# What a helix-and-loop patch on a bacterial HIT domain protein asks of an antibody

One tryptophan stands out on this patch of the target. It is the only one at the site, and it sits on a loop with a proline right after it. Around it lie a helix lined with polar side chains, a second helix carrying positive charge, and a short acidic loop. An antibody that settles here has to satisfy greasy, polar and charged neighbors at once.

The target is a HIT domain-containing protein from the bacterium Granulosicoccus, part of a family named for its histidine triad motif. The binder is an antibody Fv, with a heavy chain (HC) and a light chain (LC). Residue numbers simply count along each chain as shown, so they may differ from standard antibody numbering.

Target sequence: MSIHPRILADTLEVCTTTSAHIRLMNDSRWPWLILLPVQDGIEELHDLTHQQRDGFMADVNQVSRVVQQVTSCKSVNVAMLGNVVAQLHCHVVARDEGDPNWPAPVWGFGSSVAYGAKPAETLMRAVIKSFR

Starting binder, the first parent sequence: VH: QVQLQQSDAELVKPGASVKISCKASGYTFNKRSLHWAKQKPEQGLEWIGYIVPDIGFTKYNEKFKGKATLTADKSSSTAYMQLNSLTSEDSAVYFCKRGRDRHWGQGTTLTVSS VL: DIQMTQSPASLSVSVGETVTITCRASENIFNWLAWYQQKQGKSPQLLVYATSNLADGVPSRFSGSGSGTQYSLKINSLQSEDFGSYYCQHGNFFSLTFGGGTRLEIK

In silico complex, binder last:
């Protein structure tokens, strides 16, 4: 039902599928989506049933695919990190040579740079279109 | 070997439309965006926009909205750019280019002349 | 949208001289800056990507540098084949932007 307040504060809404809430990290340094299962009380990947996990991971895969197609990035990083926010959330991040902190992970590097007017819409529109 | 083969030069009258093609080979067509750029004689390059062939998603430079329409045919691995309501200002060489990397088509010269 | 200002617009120099071409971005582009060489009638050819990485086959007399909003292409000891046009290109994840170009001519 509810999304953790820290996630709400740090992200912009994109869409909700039958399996996942999809949000955009409000950090324009990298194209960075976060998916959360729609089910309440999920903290670890193994808390999902087989059917719920299959649906959730299919959505993660679709976001990963469209992110690479839109950005032409060299690599997509997919990770679930629960130390600060226990609610299960999956990061999908476009990475390329010359991006901030390349080749190291994005987590913990520097300070976020919020999206300006309209730049976030491109990635959001593409993700929404991919789930038509 | 990645190749982008563009259609032949076009000579068209003002007010007409034209459709320029870019046939891709040597990679998975749906995996990358395909960009288009305009270059007038003795001038620089202008980015027109791109298409993501897999989902038909397009993004345009605001200057070219209404002028250019980008489409793709996944079955033939071919992208298209249609230019409408042609004027002499549309006379240029047009390039297709794969994503943000080094692969460019050879260019298609468009001449708009009465 | 990001604007790229390239200077100089043209340059007349002799073989053997050293040249620096600059690009200034309207905002931080995080080193996502490429340099292209274009000969008349041909498509652009990549020289440098991600600010300072030489593309395969590019002679070591070419070098790129910069950060933030200021970037440069340096050509040491010009050769006759180096004359032509040069463009910087910024390509973020969503769009491309080109500099206005620099025409490099034999004096």
């Amino acid at each position: 039902m509810s999304i953790h307040p820290r996630i709400l504060a740090d992200t912009l809404e994109v869409c909700t599928t039958t399996s996942a809430h999809i949000r955009l990290m409000n950090d324009s340094r990298w194209p960075w989506l976060i998916l959360l299962p729609v089910q309440d009380g999920i903290e670890e990947l193994h808390d999902l049933t087989h059917q719920q996990r299959d649906g959730f991971m299919a959505d993660v895969n679709q976001v990963s695919r469209v992110v690479q197609q839109v950005t032409s990035c060299k690599s997509v990083n997919v990770a679930m990190l629960g130390n600060v926010v226990a609610q299960l959330h999956c990061h999908v991040v476009a990475r390329d040579e010359g991006d901030p902190n390349w080749p190291a992970p994005v987590w913990g590097f520097g300070s976020s740079v919020a999206y300006g007017a309209k730049p976030a819409e491109t990635l959001m529109r593409a993700v929404i279109k991919s789930f038509r | 070997q990645v190749q982008l083969q563009q259609s032949d030069a076009e000579l068209v009258k003002p007010g007409a439309s034209v459709k320029i093609s870019c046939k891709a080979s040597g990679y998975t067509f749906n995996k990358r965006s395909l960009h288009w750029a305009k270059q007038k004689p003795e001038q620089g390059l202008e980015w027109i926009g791109y298409i993501v062939p897999d989902i038909g998603f397009t993004k345009y430079n605001e200057k070219f909205k209404g002028k250019a329409t980008l489409t793709a045919d996944k079955s033939s691995s071919t992208a298209y750019m249609q230019l409408n309501s042609l004027t002499s200002e549309d006379s240029a060489v047009y390039f297709c280019k794969r994503g943000r990397d080094r692969h460019w088509g050879q260019g298609t010269t468009l001449t708009v002349s009465s | 949208d990001i604007q790229m200002t390239q200077s100089p617009a043209s340059l007349s120099v002799s073989v053997g001289e050293t040249v620096t071409i600059t690009c200034r971005a309207s905002e931080n582009i995080f080193n996502w800056l490429a340099w292209y060489q274009q000969k008349q009638g041909k498509s652009p050819q990549l020289l440098v990507y991600a600010t300072s990485n030489l593309a395969d086959g590019v002679p070591s007399r070419f070098s790129g540098s910069g950060s933030g909003t200021q970037y440069s292409l340096k050509i040491n000891s010009l050769q006759s084949e180096d004359f032509g046009s040069y463009y910087c290109q910024h390509g973020n994840f969503f769009s491309l932007t080109f500099g206005g170009g620099t025409r490099l001519e034999i004096k």

Every structure and every binding outcome described here is computed; none has been measured.

In the starting model, the heavy chain covers the helix around the target's Gln69 and Val70 and reaches the second helix near Arg125 and Lys129. The light chain sets Phe93 and Phe94 near Pro31, the neighbor of Trp30, while LC Trp32 lies against the target's Gly98 and Asp99. Each variant below is compared with the parent sequence of the moment, and a replacement is carried forward only when the text says so. Try guessing each result from the heading.

## HC S33I with HC K59F

HC S33I and HC K59F in the binder, when compared with the parent sequence, produce much looser predicted binding, so the parent stays. In the parent, HC Ser33 hydrogen-bonds to the target's Ser72, and HC Lys59 hydrogen-bonds to Thr122 and rests against it. Both replacements trade a polar side chain for a greasy one that cannot form such side-chain bonds, which may be part of the problem. The model finds no dependable placement for this variant, so its new contacts can't be read, and the two changes can't be separated.

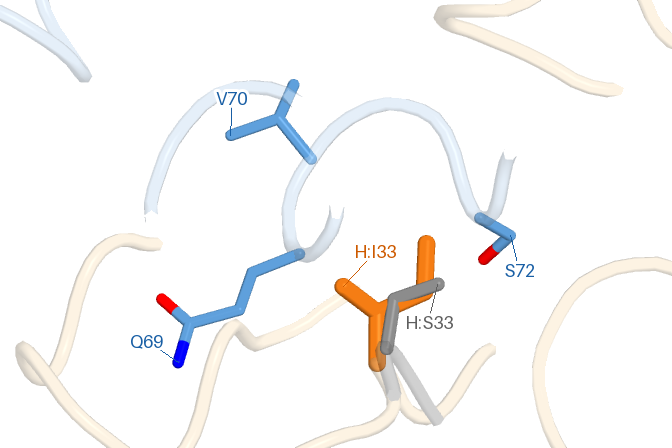
HC S33I, with the old side chain in gray, the new one in orange and the target's Gln69, Val70 and Ser72 in blue. Here and below, any dashes link polar atoms that lie close in one sampled model; the text counts only contacts that most of the models share.

## HC S33K with LC F30Y

HC S33K and LC F30Y together leave the predicted hold of the binder on the target, versus the parent sequence, looser. The parent is kept. HC Lys33 gains a hydrogen bond to the backbone of the target's Thr71, and LC Tyr30 now lies against Arg29, Pro100 and Phe109, where LC Phe30 only grazed Gly98. Yet contacts with Gln69 disappear: the backbone hydrogen bond from HC Asn30, and both the hydrogen bond and the packing of HC Asp54. One likely reading is that a long, charged lysine disturbs the neighboring loops, though the paired edit leaves this open.

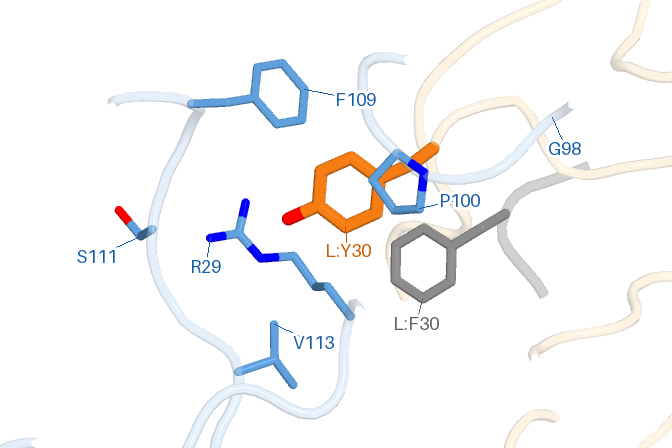
LC F30Y beside the target's Arg29, Gly98, Pro100 and Phe109.

## HC K31D with HC G56D

The variant with HC K31D and HC G56D shows better predicted binding, and both replacements are carried forward. HC Lys31 only grazes the target's Gln68 and Gln69, and HC Asp31 does little more, brushing Gln69. HC Gly56 starts with marginal contact to Lys129; as aspartate, it makes a backbone hydrogen bond to that lysine, while HC Phe57 gives up its own packing there. A negative charge near a positively charged lysine is a plausible source of the gain. The two edits arrive together, however, so neither can claim it.

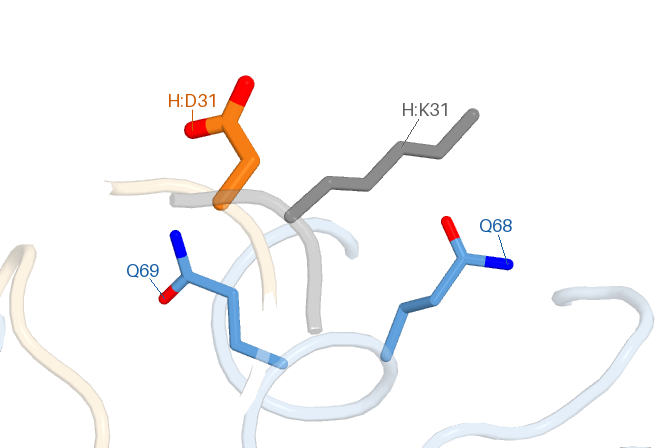
HC K31D near the target's Gln68 and Gln69.

## HC S33N with HC F57V

The form of the binder with HC S33N and HC F57V is predicted to grip the target more tightly, and it becomes the new parent sequence. HC Ser33 had a single hydrogen bond to the target's Ser72. HC Asn33 keeps a bond to Ser72 and adds one from its side chain to the backbone of Val70, along with backbone hydrogen bonds to Gln69 and Ser72. HC Phe57 lay across Thr122, Arg125 and Ala126; the smaller HC Val57 touches only Ala126. Nearby, HC Arg32 now rests on Gln68 and Ser72. The richer bonding of a compact polar side chain at HC 33 may well outweigh the contact lost at HC 57, but the pair is untested separately.

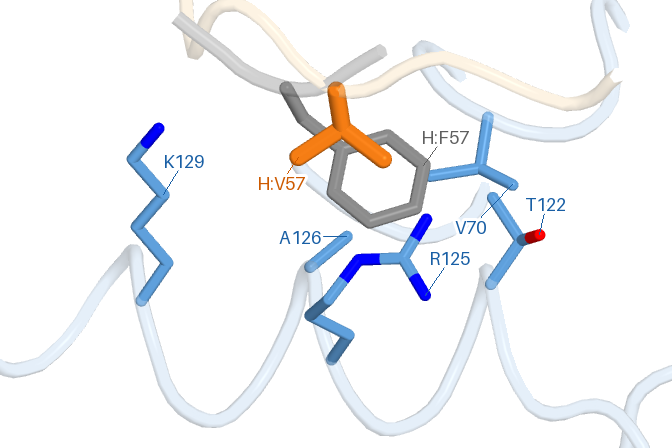
HC F57V near the target's Val70, Thr122, Arg125, Ala126 and Lys129.

## HC I55F with LC F93Q

HC I55F and LC F93Q together appear to impair predicted binding to the target, so neither is kept. HC Phe55 reaches more of the target than HC Ile55 did, touching Val66, Gln69, Lys129 and Ser130, but the backbone hydrogen bond from position 55 to Lys129 goes, as does the one from HC Asp56. On the light chain, Phe93 lies in a broad pocket formed by Trp30, Pro31, Thr71, Cys73, Ala94, Arg95, Asp96 and Asp99. LC Gln93 keeps only Pro31 and Thr71. Glutamine has no aromatic ring to fill that space, which probably hurts, although the heavy-chain change may contribute.

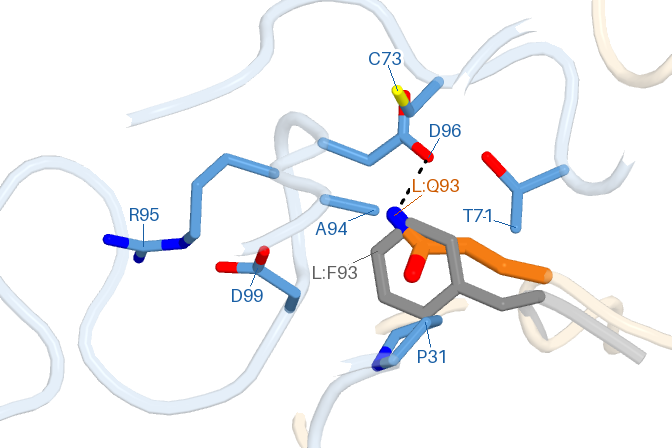
LC F93Q near the target's Pro31, Thr71, Cys73, Ala94, Arg95, Asp96 and Asp99.

## HC N33L with LC F30K

HC N33L and LC F30K in the binder, when compared with the parent sequence, produce much looser predicted binding, and the parent stands. HC Leu33 holds on to the backbone bond with the target's Gln69 and packs against Val70, but every hydrogen bond to Val70 and Ser72 is gone. LC Phe30, which rested on Pro100, becomes a lysine that scarcely meets Gly98. Leucine's side chain cannot hydrogen-bond, a likely handicap against this polar stretch of helix. How much LC F30K adds to the damage is unknown.

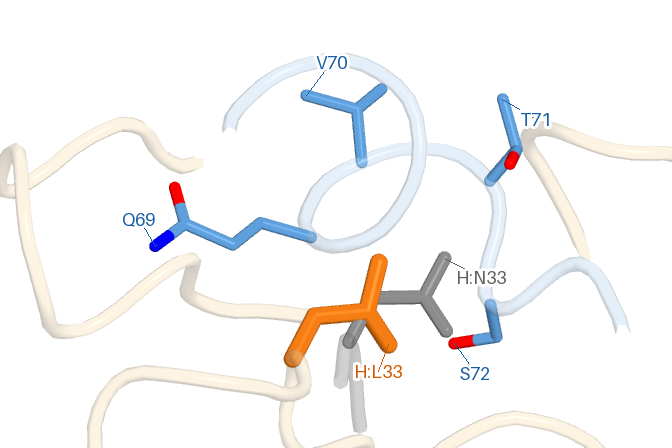
HC N33L beside the target's Gln69, Val70, Thr71 and Ser72.

## LC Y49F with LC F94Y

LC Y49F and LC F94Y leave the predicted hold of the binder on the target, versus the parent sequence, about as it was. Neither is adopted. LC Phe49 settles against the target's Glu97, which LC Tyr49 merely grazed. LC Tyr94 still packs on Pro31 and Ala120, and exchanges its packing on Tyr115 for a hydrogen bond to the same residue. Both edits swap one aromatic ring for another, differing by a single hydroxyl group, so a small effect is unsurprising.

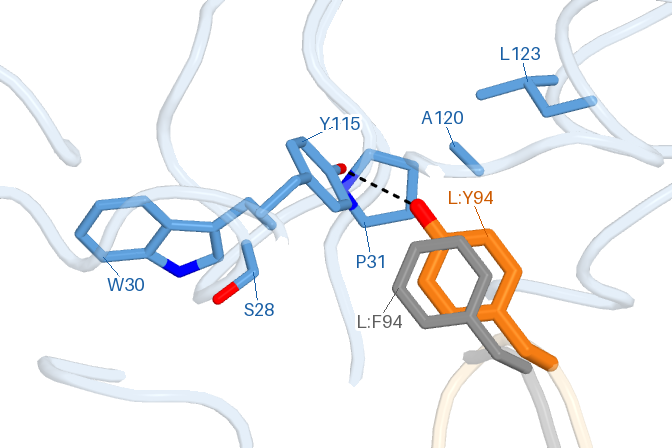
LC F94Y near the target's Trp30, Pro31, Tyr115, Ala120 and Leu123.

## HC N33R

The HC N33R variant shows far poorer predicted binding, and the parent remains. This replacement comes alone, so the result belongs to it. HC Arg33 still hydrogen-bonds to the backbone of the target's Val70 and now packs on Thr71, but the bonds to Gln69 and Ser72 vanish, and HC Arg100 loses its bond to the backbone of Thr71. Arginine is polar, so polarity alone is evidently not enough here; its much greater size and its charge are the probable trouble.

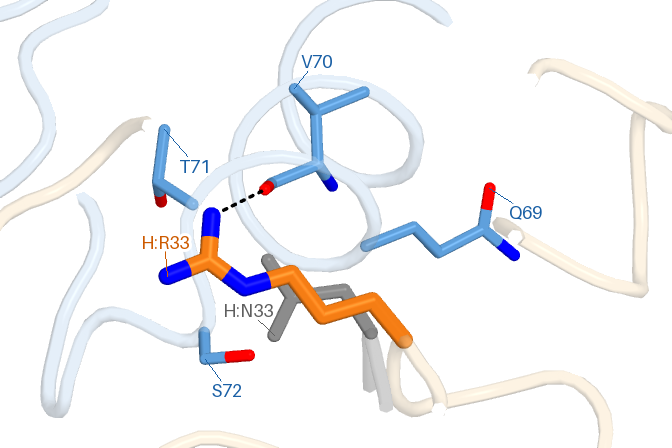
HC N33R beside the target's Gln69, Val70, Thr71 and Ser72.

## LC N31S

The LC N31S form of the binder is predicted to grip the target about as tightly as the parent sequence, which is left unchanged. LC Asn31 sits at the margin of the interface, just grazing the target's Gly98, and LC Ser31 does the same. With so little contact to gain or lose, a swap between two small polar residues would be expected to matter little.

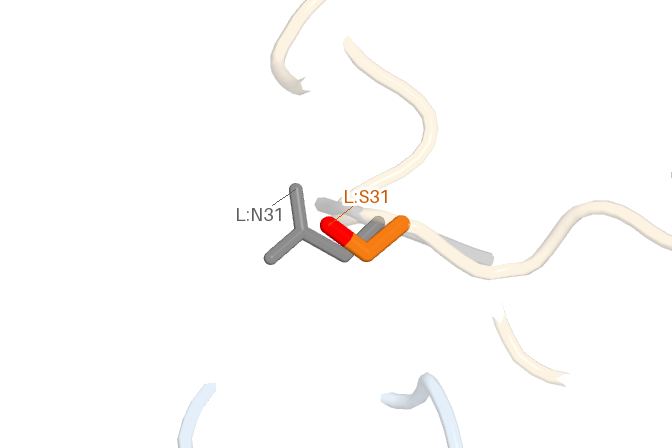
LC N31S, with no target residue close enough to be drawn.

## HC R100G

HC R100G appears to improve predicted binding to the target, and it joins the parent sequence. On paper this is a surprise. HC Arg100 hydrogen-bonds to the backbone of the target's Thr71 and Ser72 and forms a salt bridge with Asp96; HC Gly100 has no side chain to do any of this and barely meets Ser72. The only other shift is that LC Phe94 moves its packing from Tyr115 to Leu123. The contacts do not explain the gain. What the result does show is that a listed salt bridge is no guarantee of a favorable residue.

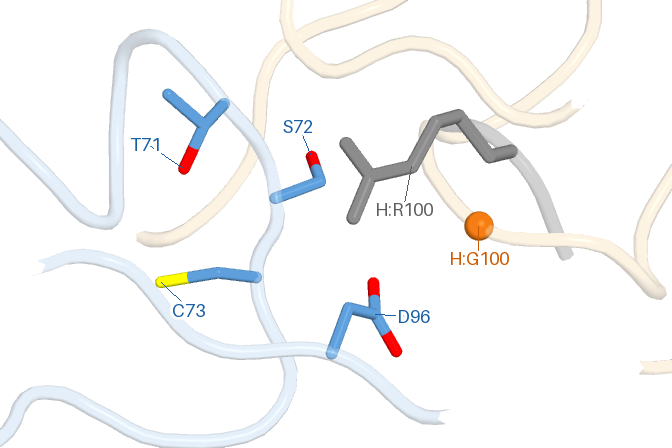
HC R100G near the target's Thr71, Ser72, Cys73 and Asp96.

## HC D54E with LC F93V

HC D54E and LC F93V in the binder, when compared with the parent sequence, produce looser predicted binding, and both are dropped. HC Asp54 both hydrogen-bonds to the target's Gln69 and packs on it; HC Glu54 only packs. LC Val93 retains Pro31 and Thr71 but loses the rest of the pocket, from Trp30 to Asp99. Valine is much smaller than phenylalanine and has no ring, so it probably leaves that space underfilled. The variant cannot show which change costs more.

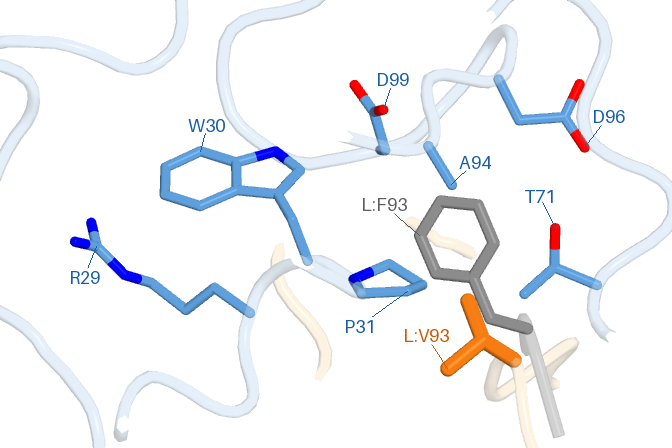
LC F93V near the target's Trp30, Pro31, Thr71, Ala94, Asp96 and Asp99.

## HC I55V

HC I55V leaves the predicted hold of the binder on the target, versus the parent sequence, about as it was, and the parent keeps its isoleucine. HC Val55 still rests on the target's Ala126 and adds Ser130, while the backbone hydrogen bond to Lys129 drops out. HC Val57 picks up packing on Lys129. Isoleucine and valine are both branched and greasy, differing by one carbon, which fits the small effect.

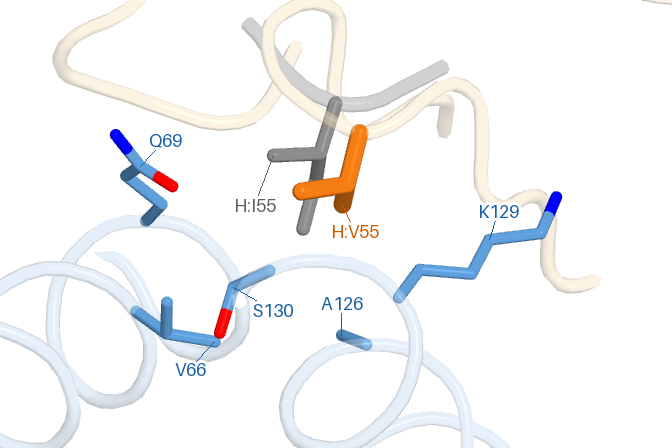
HC I55V near the target's Val66, Gln69, Ala126, Lys129 and Ser130.

## HC N30T with HC N33Y

The variant with HC N30T and HC N33Y shows far poorer predicted binding, so the parent stays. HC Asn30 gives a backbone hydrogen bond to the target's Gln69; HC Thr30 just brushes that residue. HC Tyr33 packs on Val70, Thr71 and Ser72 and bonds to the backbone of Thr71, but the bonds to Gln69 and Val70 are lost. Tyrosine's bulk is a likely culprit at position 33, with the share owed to HC N30T unresolved.

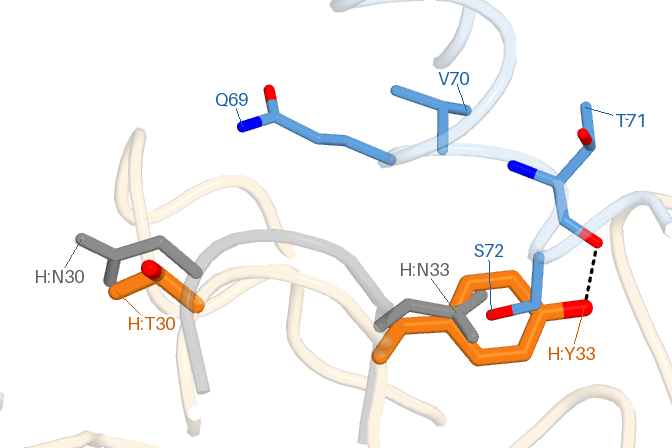
HC N33Y and HC N30T beside the target's Gln69, Val70, Thr71 and Ser72.

## HC D54A with HC I55V

The form of the binder with HC D54A and HC I55V is predicted to grip the target about as tightly as the parent sequence, which does not change. HC Ala54 cannot make the side-chain hydrogen bond to the target's Gln69 that HC Asp54 makes, but it still packs there. HC Val55 this time keeps both its packing on Ala126 and its backbone hydrogen bond to Lys129. The Asp54 bond therefore seems to contribute little in this model, unless one edit masks the other.

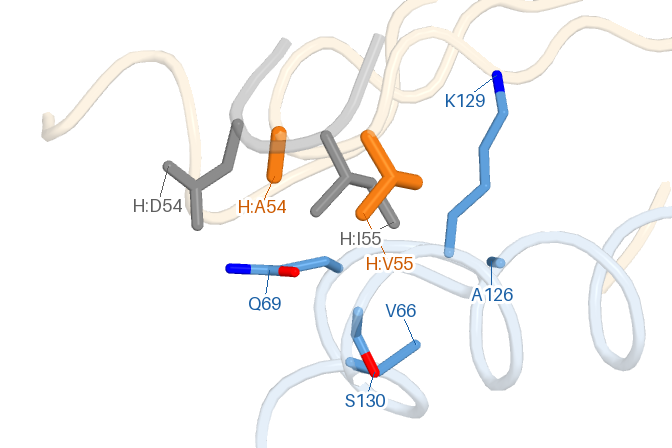
HC I55V and HC D54A near the target's Val66, Gln69, Ala126, Lys129 and Ser130.

## HC I55V with LC N53K

HC I55V and LC N53K together appear to have almost no effect on predicted binding to the target, and neither is kept. HC Val55 again trades the backbone bond to Lys129 for contact with Ser130. LC Asn53 has no steady contact with the target, whereas LC Lys53 forms a salt bridge with Glu97. Meanwhile, LC Trp32 loses its hydrogen bond to the backbone of that same glutamate, which may offset the new charge pairing.

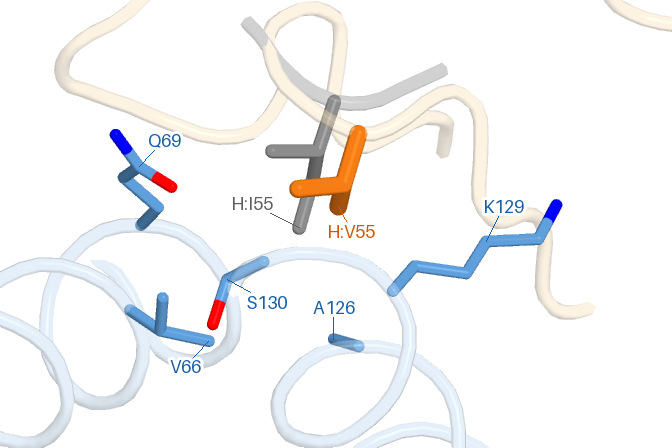
HC I55V near the target's Val66, Gln69, Ala126, Lys129 and Ser130.

## LC F93Y

LC F93Y in the binder, when compared with the parent sequence, produces roughly equivalent predicted binding, and LC Phe93 is retained. LC Tyr93 keeps every packing contact of the phenylalanine, from Trp30 to Asp99, and adds hydrogen bonds to the backbone of Ala94 and Asp96 and to Asp99. The ring is preserved, which likely explains why nothing is lost; the contacts do not say why the extra bonds bring no gain.

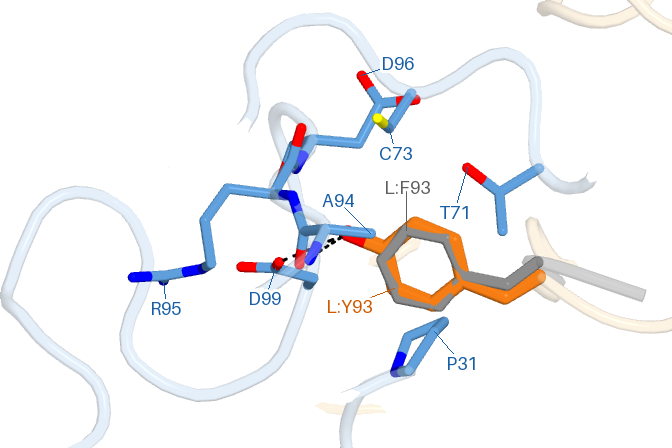
LC F93Y near the target's Pro31, Thr71, Cys73, Ala94, Arg95, Asp96 and Asp99.

## The final design

The best design overall carries HC K31D, S33N, G56D, F57V and R100G, with the light chain unchanged. It is predicted to bind far better than the starting sequence, with a confidently modelled interface.

Final binder: VH: QVQLQQSDAELVKPGASVKISCKASGYTFNDRNLHWAKQKPEQGLEWIGYIVPDIDVTKYNEKFKGKATLTADKSSSTAYMQLNSLTSEDSAVYFCKRGGDRHWGQGTTLTVSS VL: DIQMTQSPASLSVSVGETVTITCRASENIFNWLAWYQQKQGKSPQLLVYATSNLADGVPSRFSGSGSGTQYSLKINSLQSEDFGSYYCQHGNFFSLTFGGGTRLEIK

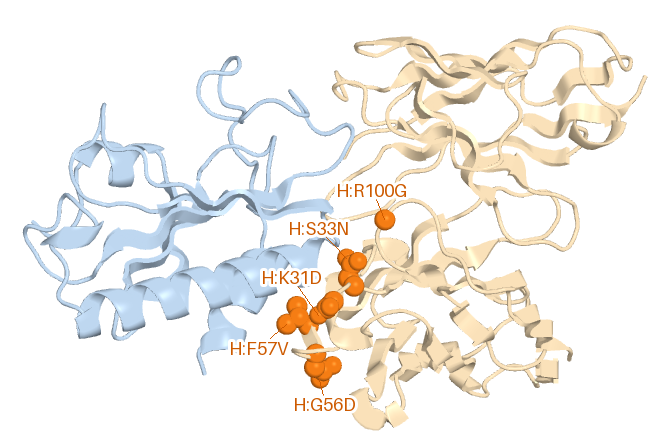
The whole final complex, with the target in pale blue, the binder in pale orange and the side chains that differ from the start as orange spheres.

## What this target wants from a binder

The predictions favor a compact, polar residue at HC 33, facing the target's Gln69, Val70 and Ser72. Asparagine is the best tried. Arginine fails on its own, and isoleucine, lysine, leucine and tyrosine all appear in weaker variants, though each with a partner edit. Large or greasy side chains are best avoided there.

At LC 93, they favor an aromatic ring in the pocket between Trp30 and Asp99. Phenylalanine and tyrosine perform alike, while glutamine and valine appear only in weaker pairs. LC 94 also accepts either ring. LC Phe30 is worth keeping, since both variants that change it do worse, but each also alters HC 33.

Near Lys129, a medium-sized greasy residue suits HC 55: valine matches isoleucine, and phenylalanine occurs only in a weaker pair. Aspartate at HC 56 and valine at HC 57 both belong to improved variants, without separate proof. At HC 100, glycine is favored over arginine, for reasons the contacts leave open. The wider lesson is to count contacts cautiously: here, added hydrogen bonds and salt bridges often bring no predicted gain.